The target is a YdhG-like domain-containing protein from bacteria, and the chain shown here may be one domain of a longer protein. The binder is an antibody Fv, a pair of variable domains called VH and VL. Residues are counted straight along each chain, so the numbers do not follow an antibody numbering scheme.

Target sequence: MVEVNAGKWFDSVATDQQPIADRLRQLVFATVPCAVEEIKWSRPCYKVGGKLFCYLQTAKSHVTLGFQNGTSLDDPYGLLEGTGKDMRHTKIRSSAEINEVALLEQAAR

Starting design, VH then VL: VH: QVQLQQSDAELVKPGASVKISCKASGYTYDNNAMHWVKQKPEQGLEWIGYINLSDGRTKYNEKFKGKATLTADKSSSTAYMQLNSLTSEDSAVYFCKMGRPSYWGQGTTLTVSS VL: DIVMTQSQKFMSTSLGNRVSVTCKASQNVRNYLAWFQQKPGQSPKTLIYSATNRHSGVPDRFTGSGSGTDFTLTINNVQSEDLAEYFCQQLYRLPVTFGGGTKLEIK

A model of the two together, with the target as the first chain:
């Protein structure tokens, strides 16, 4: 199911996680201005050139930033994790040190 | 508050191996990498590599492939670096360092002497 | 590899002065630049992350500036406890690399 307007999803994020989710959303568009935001699988998904490159997902204690081709990304901080063939993600627990521009640049091509 | 506690200084002979530990406390380590850094007296800092504490995935500086092996024990929040086939060039202070947020261990001095 | 260059290995100043430590990257590293302070006999301490952001507990007389390839750590109102070596580090591309260090002496 695809939803073009993600505003309701972001409004529904838990209060303590809203700063993280909002900051990551802003960062996606600041880094990839032509990104298309859609709700898929009950989460915001971001495409460029029709290709999914990242998504957001909430969890109890963090917000997940996931990367579709995460195994191909250069990750100097060592933040990416996961066991999938291609997909990797990082868990963000504070808005204070969010700086995933380099990962987003790579993921978007 | 994050604290990184490293194992005690080591004095070893050439050809031996050593395993340095770094125990983390005061944070969740699930999505943090533990970096390792070498500092020789009167020289700069060299990045050795990191291990992701959640899944054990590693990245190495090419200079240290075959010299260093990084492992972790998630249940004890402890990262390890093993250095093999030691020579006098391996004598240095070795630091563990959390990638983000950025905190440093106290350092472990390794002396390789005949 | 991205080479980080601190062109001045030694700097000397007096208490209360303003000093600037520079760091130049061989490639654009955006703002993926950190500054560390290492006092004699101690482990490094993080001063600045993301080029301009002060780490927790760092006095506001330490200021990071710059982006891309040219970065500066400025120490205002130098205090005696600022006697240390200062390193930059890039975290934009693997391998992670450090500047060669700048030792600050206080007359």
């Amino acid at each position: 199911m695809v939803e073009v307007n993600a505003g309701k999803w972001f409004d529904s994020v838990a209060t303590d996680q809203q700063p993280i989710a909002d900051r990551l959303r802003q960062l996606v568009f600041a880094t990839v201005p032509c990104a298309v935001e859609e709700i898929k699988w009950s989460r915001p998904c971001y495409k460029v050139g029709g290709k999914l490159f990242c998504y957001l997902q909430t969890a109890k204690s963090h917000v997940t930033l996931g990367f579709q081709n995460g195994t191909s990304l250069d990750d100097p901080y060592g933040l990416l994790e996961g066991t999938g063939k291609d997909m990797r993600h990082t868990k963000i627990r504070s808005s204070a040190e969010i700086n995933e521009v380099a990962l987003l640049e790579q993921a978007a091509r | 508050q994050v604290q990184l506690q490293q194992s005690d200084a080591e004095l070893v002979k050439p050809g031996a191996s050593v395993k340095i530990s770094c125990k983390a406390s005061g944070y969740t380590y699930d999505n943090n990498a533990m970096h390792w850094v070498k500092q020789k007296p009167e020289q700069g800092l060299e990045w050795i590599g990191y291990i992701n504490l959640s899944d054990g995935r590693t990245k190495y500086n090419e200079k240290f492939k075959g010299k260093a092996t990084l492992t972790a024990d998630k249940s004890s929040s402890t990262a390890y670096m093993q250095l093999n086939s030691l020579t006098s060039e391996d004598s240095a202070v070795y630091f563990c360092k959390m990638g983000r947020p950025s905190y440093w261990g106290q350092g472990t001095t390794l002396t390789v002497s005949s | 590899d991205i080479v980080m260059t601190q062109s001045q290995k030694f700097m000397s100043t007096s208490l209360g002065n303003r000093v600037s430590v520079t760091c130049k990257a061989s490639q654009n590293v955006r703002n993926y630049l950190a500054w560390f302070q290492q006092k004699p006999g101690q482990s490094p301490k993080t001063l600045i992350y993301s080029a301009t952001n002060r780490h927790s507990g760092v006095p506001d007389r330490f200021t990071g500036s710059g982006s891309g390839t040219d970065f500066t750590l400025t120490i205002n109102n130098v205090q005696s406890e600022d006697l240390a070596e200062y390193f930059c580090q890039q975290l934009y591309r693997l391998p992670v690399t450090f500047g060669g260090g700048t030792k600050l002496e206080i007359k």

Where does the binder sit? On the target, the site runs through the loop from Asp74 to Gly82, a short strand at Thr90 to Ile92, the loop from Arg93 to Glu100, and the start of a helix that includes Val101, Ala102 and Glu105. It is a mixed surface. Tyr77, Leu79 and Pro76 offer greasy area, while Asp74, Asp75, Glu81, Glu97, Glu100 and Glu105 bring a good deal of negative charge. Lys91 and Arg93 add some positive charge at one side.

Every structure and every outcome below is computed by a predictive model; none has been tested at the bench. Each design is compared with the current lead, the best one so far, which at first is the starting design.

What happens with Tyr32Thr in VL, which puts a small polar side chain in place of a large aromatic one in the first VL loop?

Prediction: the mutation is beneficial, and this design becomes the current lead. That is surprising from the contacts alone. VL Tyr32 packs on target Tyr77, Asn99 and Ala102 and hydrogen-bonds to the backbone of Asn99, Val101 and Ala102; Thr32 makes only slight contact. Its neighbors gain, though: VL Arg30 packs on Val101, the backbone of VL Asn31 hydrogen-bonds to Asn99, and VL Tyr92 packs on Glu105. Perhaps the smaller side chain leaves them more room, but the contacts do not settle it.

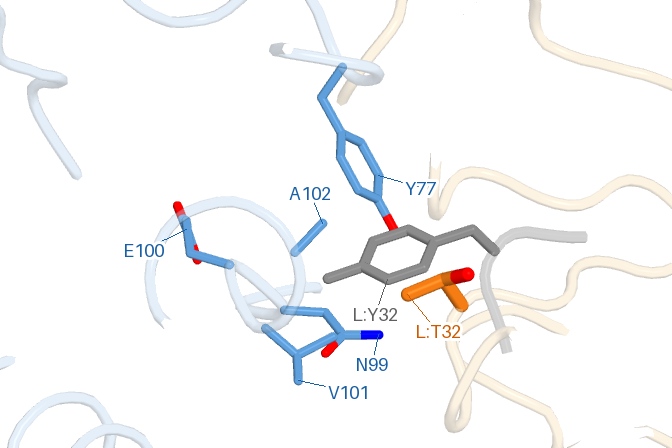
VL Tyr32Thr, with the old side chain in gray, the new one in orange, and target residues Tyr77, Asn99, Glu100, Val101 and Ala102 in blue. These views use one predicted model apiece and draw its polar contacts as dashes; the text counts only contacts that most of the models share.

Now the third VL loop. What does Leu91Ile do, exchanging one greasy side chain for another of equal size but different branching?

Prediction: neutral. The current lead stays as it is. Both VL Leu91 and Ile91 pack on target Pro76 and Tyr77, which is probably why so little changes: a nonpolar contact is replaced by a very similar one. Over in VH, Arg100 loses a hydrogen bond to the backbone of Glu97, while the backbone of Ser102 gains one to the same residue.

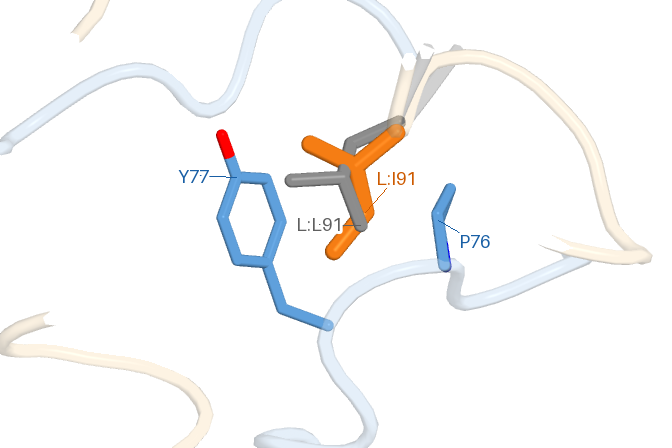
VL Leu91Ile beside target residues Pro76 and Tyr77.

Consider two VH mutations together, Asn31Glu + Ser54Leu, one in the first loop and one in the second. How does the pair fare?

Prediction: this design is strongly disfavored by the calculation, and the current lead is kept. VH Asn31 hydrogen-bonds to the backbone of target Lys91; Glu31 packs on Leu79 instead. VH Ser54 has only slight contact with Glu81, and Leu54 has no lasting contact at all. The whole binder also shifts, and VH His35 loses its hold on Tyr77 even as VH Asn32 gains hydrogen bonds to Tyr77 and Gly78. One plausible factor is the new negative charge on an already acidic surface, but the pair leaves the blame unassigned.

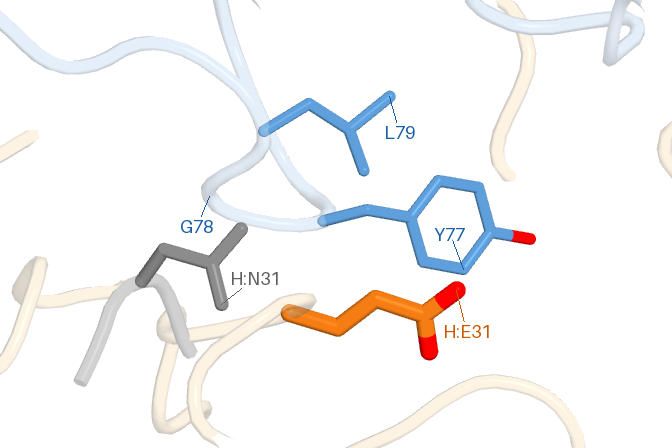
VH Asn31Glu near target residues Tyr77, Gly78 and Leu79, with the old binder laid onto the new pose.

Back to the third VL loop: what of Leu91Val + Leu94Lys, which trims one greasy side chain and gives another a positive charge?

Prediction: the design is expected to bind more weakly, so the current lead does not change. VL Leu91 packs on target Pro76 and Tyr77, and Val91 keeps only Tyr77. VL Leu94 packs on Asp74, Asp75 and Pro76, with a backbone hydrogen bond to Asp74; Lys94 hardly touches this patch, despite the acids there. A likely reason is the loss of nonpolar packing, though the two mutations cannot be separated.

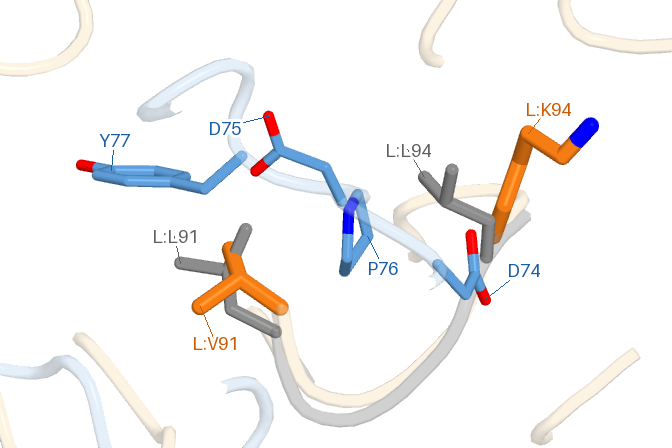
VL Leu91Val and Leu94Lys near target residues Asp74, Asp75, Pro76 and Tyr77.

What if a mutation in each chain is combined, Arg100Ser in the third VH loop + Tyr49His in the VL framework?

Prediction: harmful, and the current lead stands. VH Arg100 forms a salt bridge with target Glu100, packs on Glu97 and hydrogen-bonds to its backbone. Ser100 offers hydrogen bonds to Glu97 and Asn99 but no charge. VL His49 still packs on Glu97, as Tyr49 does. The lost salt bridge is the likelier cause, yet this design alone cannot prove it.

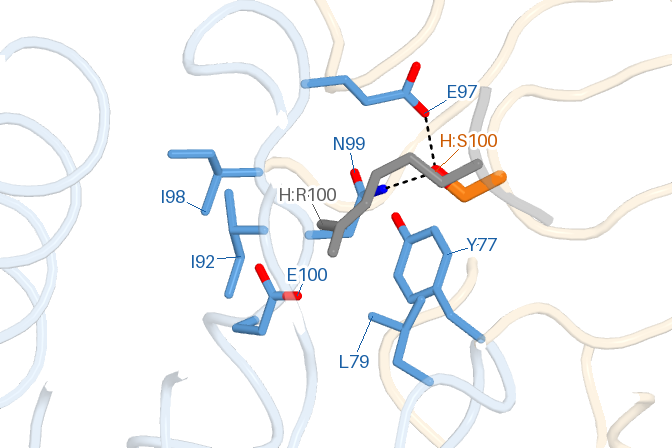
VH Arg100Ser among target residues Tyr77, Leu79, Ile92, Glu97, Ile98, Asn99 and Glu100.

The target's Glu105 is acidic. What does Tyr92Arg, in the third VL loop, do near it?

Prediction: this mutation is predicted to destabilize the complex by a wide margin, and it is not carried forward. The expected salt bridge between VL Arg92 and target Glu105 does form. What disappears is the work of Tyr92, which packs on both Ala102 and Glu105 and hydrogen-bonds to Glu105. It seems that one charge pair does not make up for an aromatic side chain that packs and hydrogen-bonds at once.

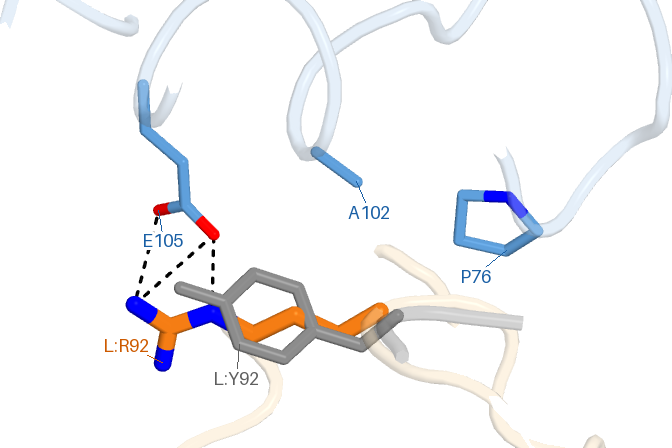
VL Tyr92Arg near target residues Pro76, Ala102 and Glu105.

Next door in the same loop, how does Arg93Ser turn out, with a long charged side chain cut to a short neutral one?

Prediction: harmless, with no real gain either, so the current lead remains. VL Arg93 makes only slight contact with target Asp74 and Pro76, and Ser93 just grazes Pro76. Nearby, VL Leu91 loses its packing on Pro76 and VL Leu94 its backbone hydrogen bond to Asp74. The likely reason for the small effect is that Arg93 has little contact to lose.

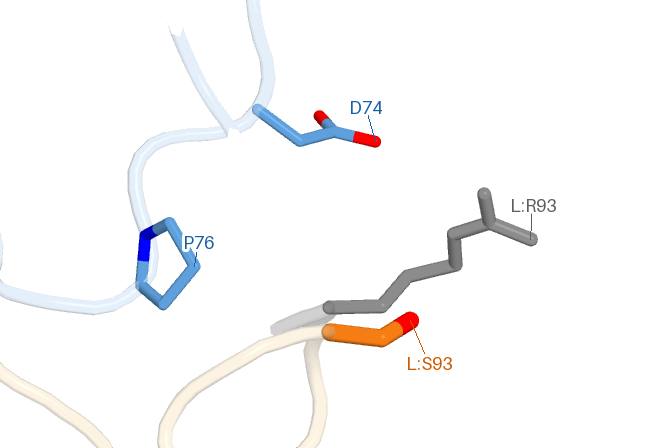
VL Arg93Ser near target residues Asp74 and Pro76.

What about Ser50Thr + Leu91Val, a slightly larger side chain in the second VL loop and a slightly smaller one in the third?

Prediction: the pair is deleterious, and the current lead holds. VL Ser50 hydrogen-bonds to target Asn99, whereas Thr50 only packs on it. VL Asn31 loses its hydrogen bonds to Asn99 too, both backbone and side chain. VL Val91 still packs on Pro76 and Tyr77, as Leu91 does. The weakened polar grip on Asn99 may explain the result, but neither mutation is tested alone here.

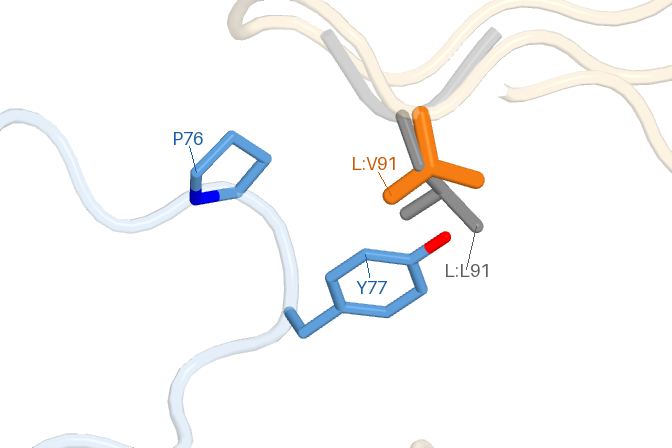
VL Leu91Val near target residues Pro76 and Tyr77.

In the first VL loop, what follows from Arg30Ser, which removes a positive charge?

Prediction: the mutation is disfavored by the calculation, and the current lead is unchanged. VL Arg30 forms a salt bridge with target Glu105 and packs on Val101 and Glu105; Ser30 hardly reaches either one. The backbone hydrogen bond from VL Asn31 to Asn99 goes as well. The simplest inference is that a short, neutral side chain cannot replace a long one paired with an acid.

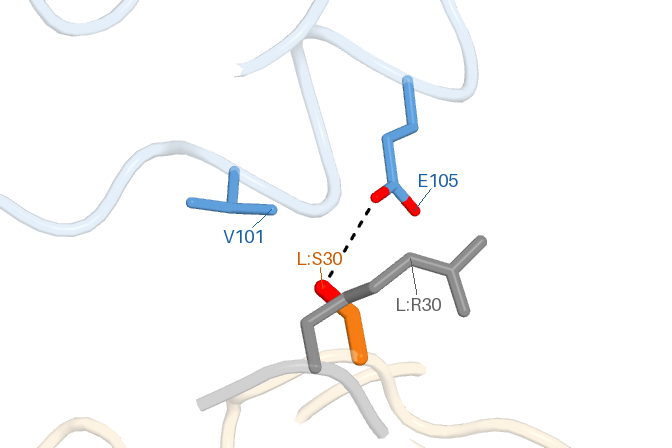
VL Arg30Ser near target residues Val101 and Glu105.

Can a larger side chain in the third VH loop find new surface? Take Pro101Tyr.

Prediction: no meaningful change, so the current lead stays in place. VH Pro101 has slight contact with target Glu97, while Tyr101 packs on Ser94, Ala96 and Glu97 and adds a backbone hydrogen bond to Glu97. Yet VH Arg100 gives up its packing on Glu97 and its hydrogen bond to that backbone, taking one to Thr90 instead. The aromatic ring's gains appear to be offset by its neighbor's losses.

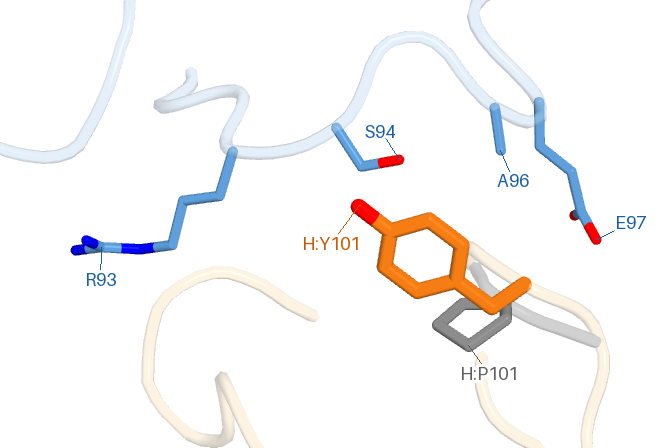
VH Pro101Tyr near target residues Arg93, Ser94, Ala96 and Glu97.

Suppose the positive charge in that loop moves two places along: Arg100Gly + Ser102Arg. Does the location matter?

Prediction: the design is expected to bind much more weakly, and the current lead is retained. VH Arg102 does form a salt bridge with target Glu97, but Gly100 gives up the one with Glu100 along with the contacts to Glu97. Elsewhere, VH His35 no longer packs on Tyr77, and VL Asn31 loses its hydrogen bonds to Asn99. A charge at 102 apparently does not stand in for one at 100, though the two mutations are not separated.

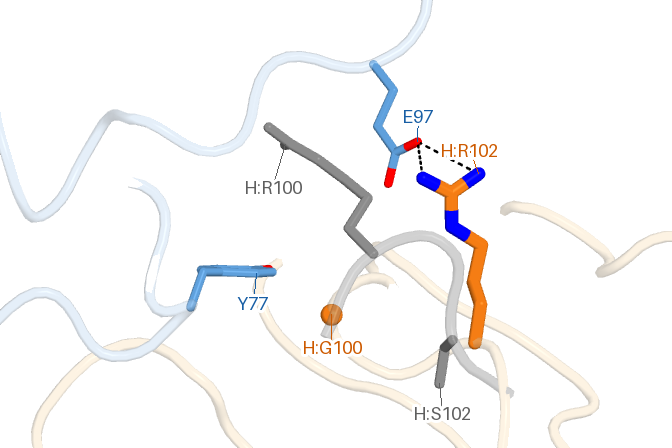
VH Arg100Gly and Ser102Arg near target residues Tyr77 and Glu97, with the old binder laid onto the new pose.

What does Arg57Lys + Gly99Ile do, a change of one basic residue for another in the second VH loop and a greasy side chain added in the third?

Prediction: this design is predicted to stabilize the complex, and it becomes the current lead. VH Arg57 has a salt bridge with target Asp75 and a hydrogen bond to the backbone of Leu80; Lys57 keeps no lasting contact. VH Gly99 barely meets Tyr77, but Ile99 packs on both Tyr77 and Leu79. The new nonpolar contact is the more natural explanation, since the other position only loses contacts, but no design tests either mutation alone.

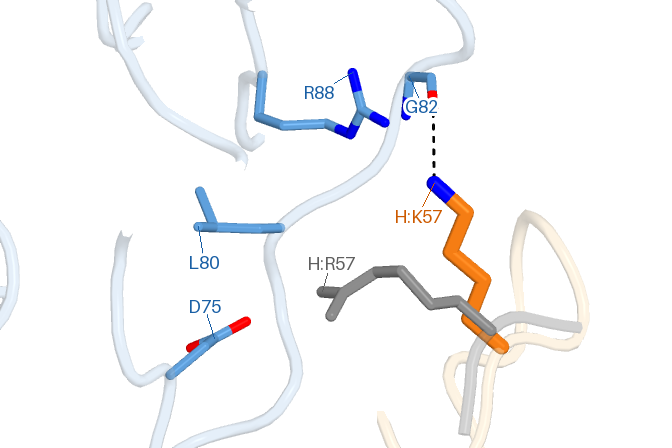
VH Arg57Lys near target residues Asp75, Leu80, Gly82 and Arg88.

On this new lead, how does the VL pair Leu91Ile + Tyr92Arg behave?

Prediction: strongly deleterious, leaving the current lead as it was. VL Ile91 packs on target Pro76 and Tyr77, a little more than Leu91 does here. VL Arg92 again has its salt bridge with Glu105 but lacks the packing on Ala102 and Glu105 that Tyr92 provides. On the earlier lead, Leu91Ile alone is neutral and Tyr92Arg alone is strongly harmful, so the loss of the aromatic side chain is the likely cause.

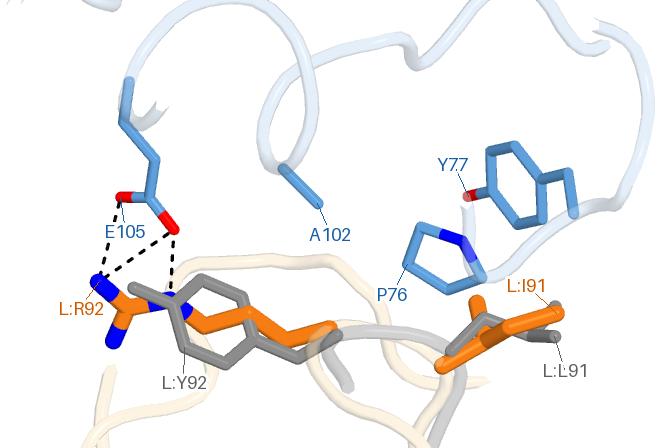
VL Leu91Ile and Tyr92Arg near target residues Pro76, Tyr77, Ala102 and Glu105.

And if the same position takes a negative charge instead, as in VL Tyr92Asp?

Prediction: far weaker binding is expected, and the current lead is not replaced. VL Asp92 barely contacts target Ala102 and loses both the packing on Glu105 and the hydrogen bond to it. The binder also shifts, with VH His35 moving from Tyr77 to Pro76 and VH Ala33 leaving Gly78. An acid placed near Glu105 probably meets repulsion from its like charge.

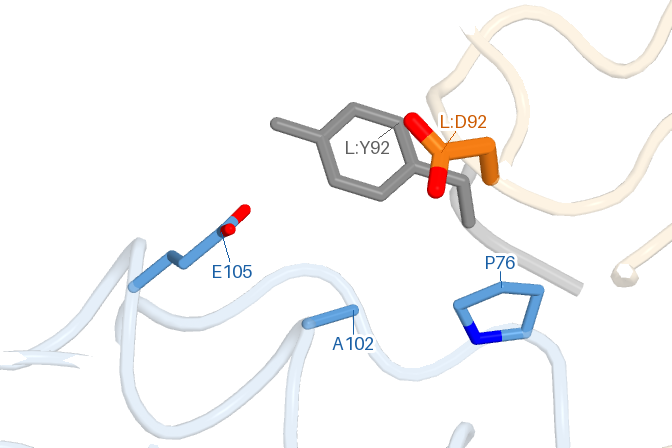
VL Tyr92Asp near target residues Pro76, Ala102 and Glu105.

What does VH Arg100Ser do by itself, with VL Tyr49 left alone?

Prediction: harmful, so the current lead is kept. VH Arg100 packs on target Leu79 and Glu97 and forms a salt bridge with Glu100; Ser100 only brushes Leu79 and Glu97. VH Asn31 trades its hydrogen bond to Glu81 for one to the backbone of Lys91. The lost charge and reach probably account for the drop, and the earlier pairing with Tyr49His therefore needs no fault in His49 to explain it.

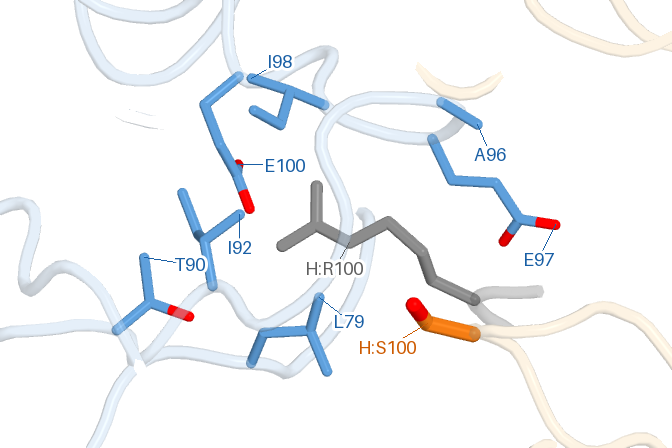
VH Arg100Ser among target residues Leu79, Thr90, Ile92, Ala96, Glu97, Ile98 and Glu100.

Which design is the overall best, then? It is the one carrying VL Tyr32Thr with VH Arg57Lys + Gly99Ile, and it is predicted to bind far more tightly than the starting design.

Best design, VH then VL: VH: QVQLQQSDAELVKPGASVKISCKASGYTYDNNAMHWVKQKPEQGLEWIGYINLSDGKTKYNEKFKGKATLTADKSSSTAYMQLNSLTSEDSAVYFCKMIRPSYWGQGTTLTVSS VL: DIVMTQSQKFMSTSLGNRVSVTCKASQNVRNTLAWFQQKPGQSPKTLIYSATNRHSGVPDRFTGSGSGTDFTLTINNVQSEDLAEYFCQQLYRLPVTFGGGTKLEIK

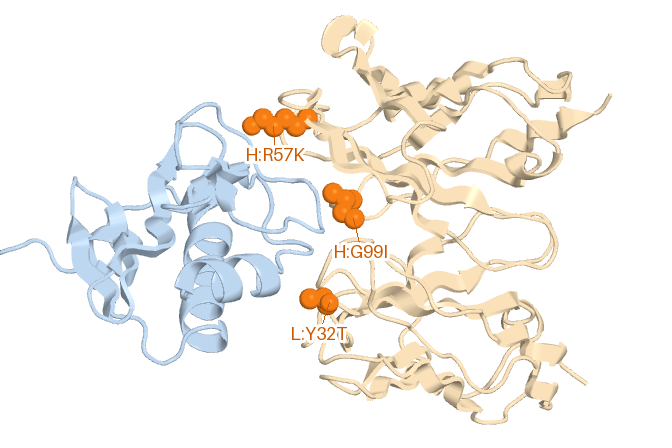
The whole final complex, with the target in pale blue, the binder in pale orange, and the side chains that differ from the start as orange spheres.

What does this target want from a binder? The predictions favor an aromatic side chain at VL 92, where Tyr packs on Ala102 and Glu105 and hydrogen-bonds to Glu105; both Arg and Asp cost a great deal there. They favor Arg at VH 100 and VL 30, paired with Glu100 and Glu105, since Ser is worse at each. Charge alone is not enough, however: an Arg at VL 92 finds its acid and still fares badly.

The greasy patch around Pro76, Tyr77 and Leu79 calls for nonpolar side chains. At VL 91, Leu and Ile do equally well, while Val appears only in weaker pairs. Leu at VL 94 looks worth keeping, and Ile at VH 99 looks useful, though both of those readings come from paired mutations. Around Asn99, Ser at VL 50 and Asn at VL 31 supply polar contacts that seem worth protecting.

Thr is favored over Tyr at VL 32, a reminder that more contacts do not always mean a better prediction. VL 93 and VH 101 tolerate the changes tried. What the predictions advise against is removing the Arg residues that pair with acids, losing the aromatic at VL 92, or placing an acid beside Glu105. The poor result with Glu at VH 31 points the same way about added negative charge, but less surely, because it comes with a second mutation.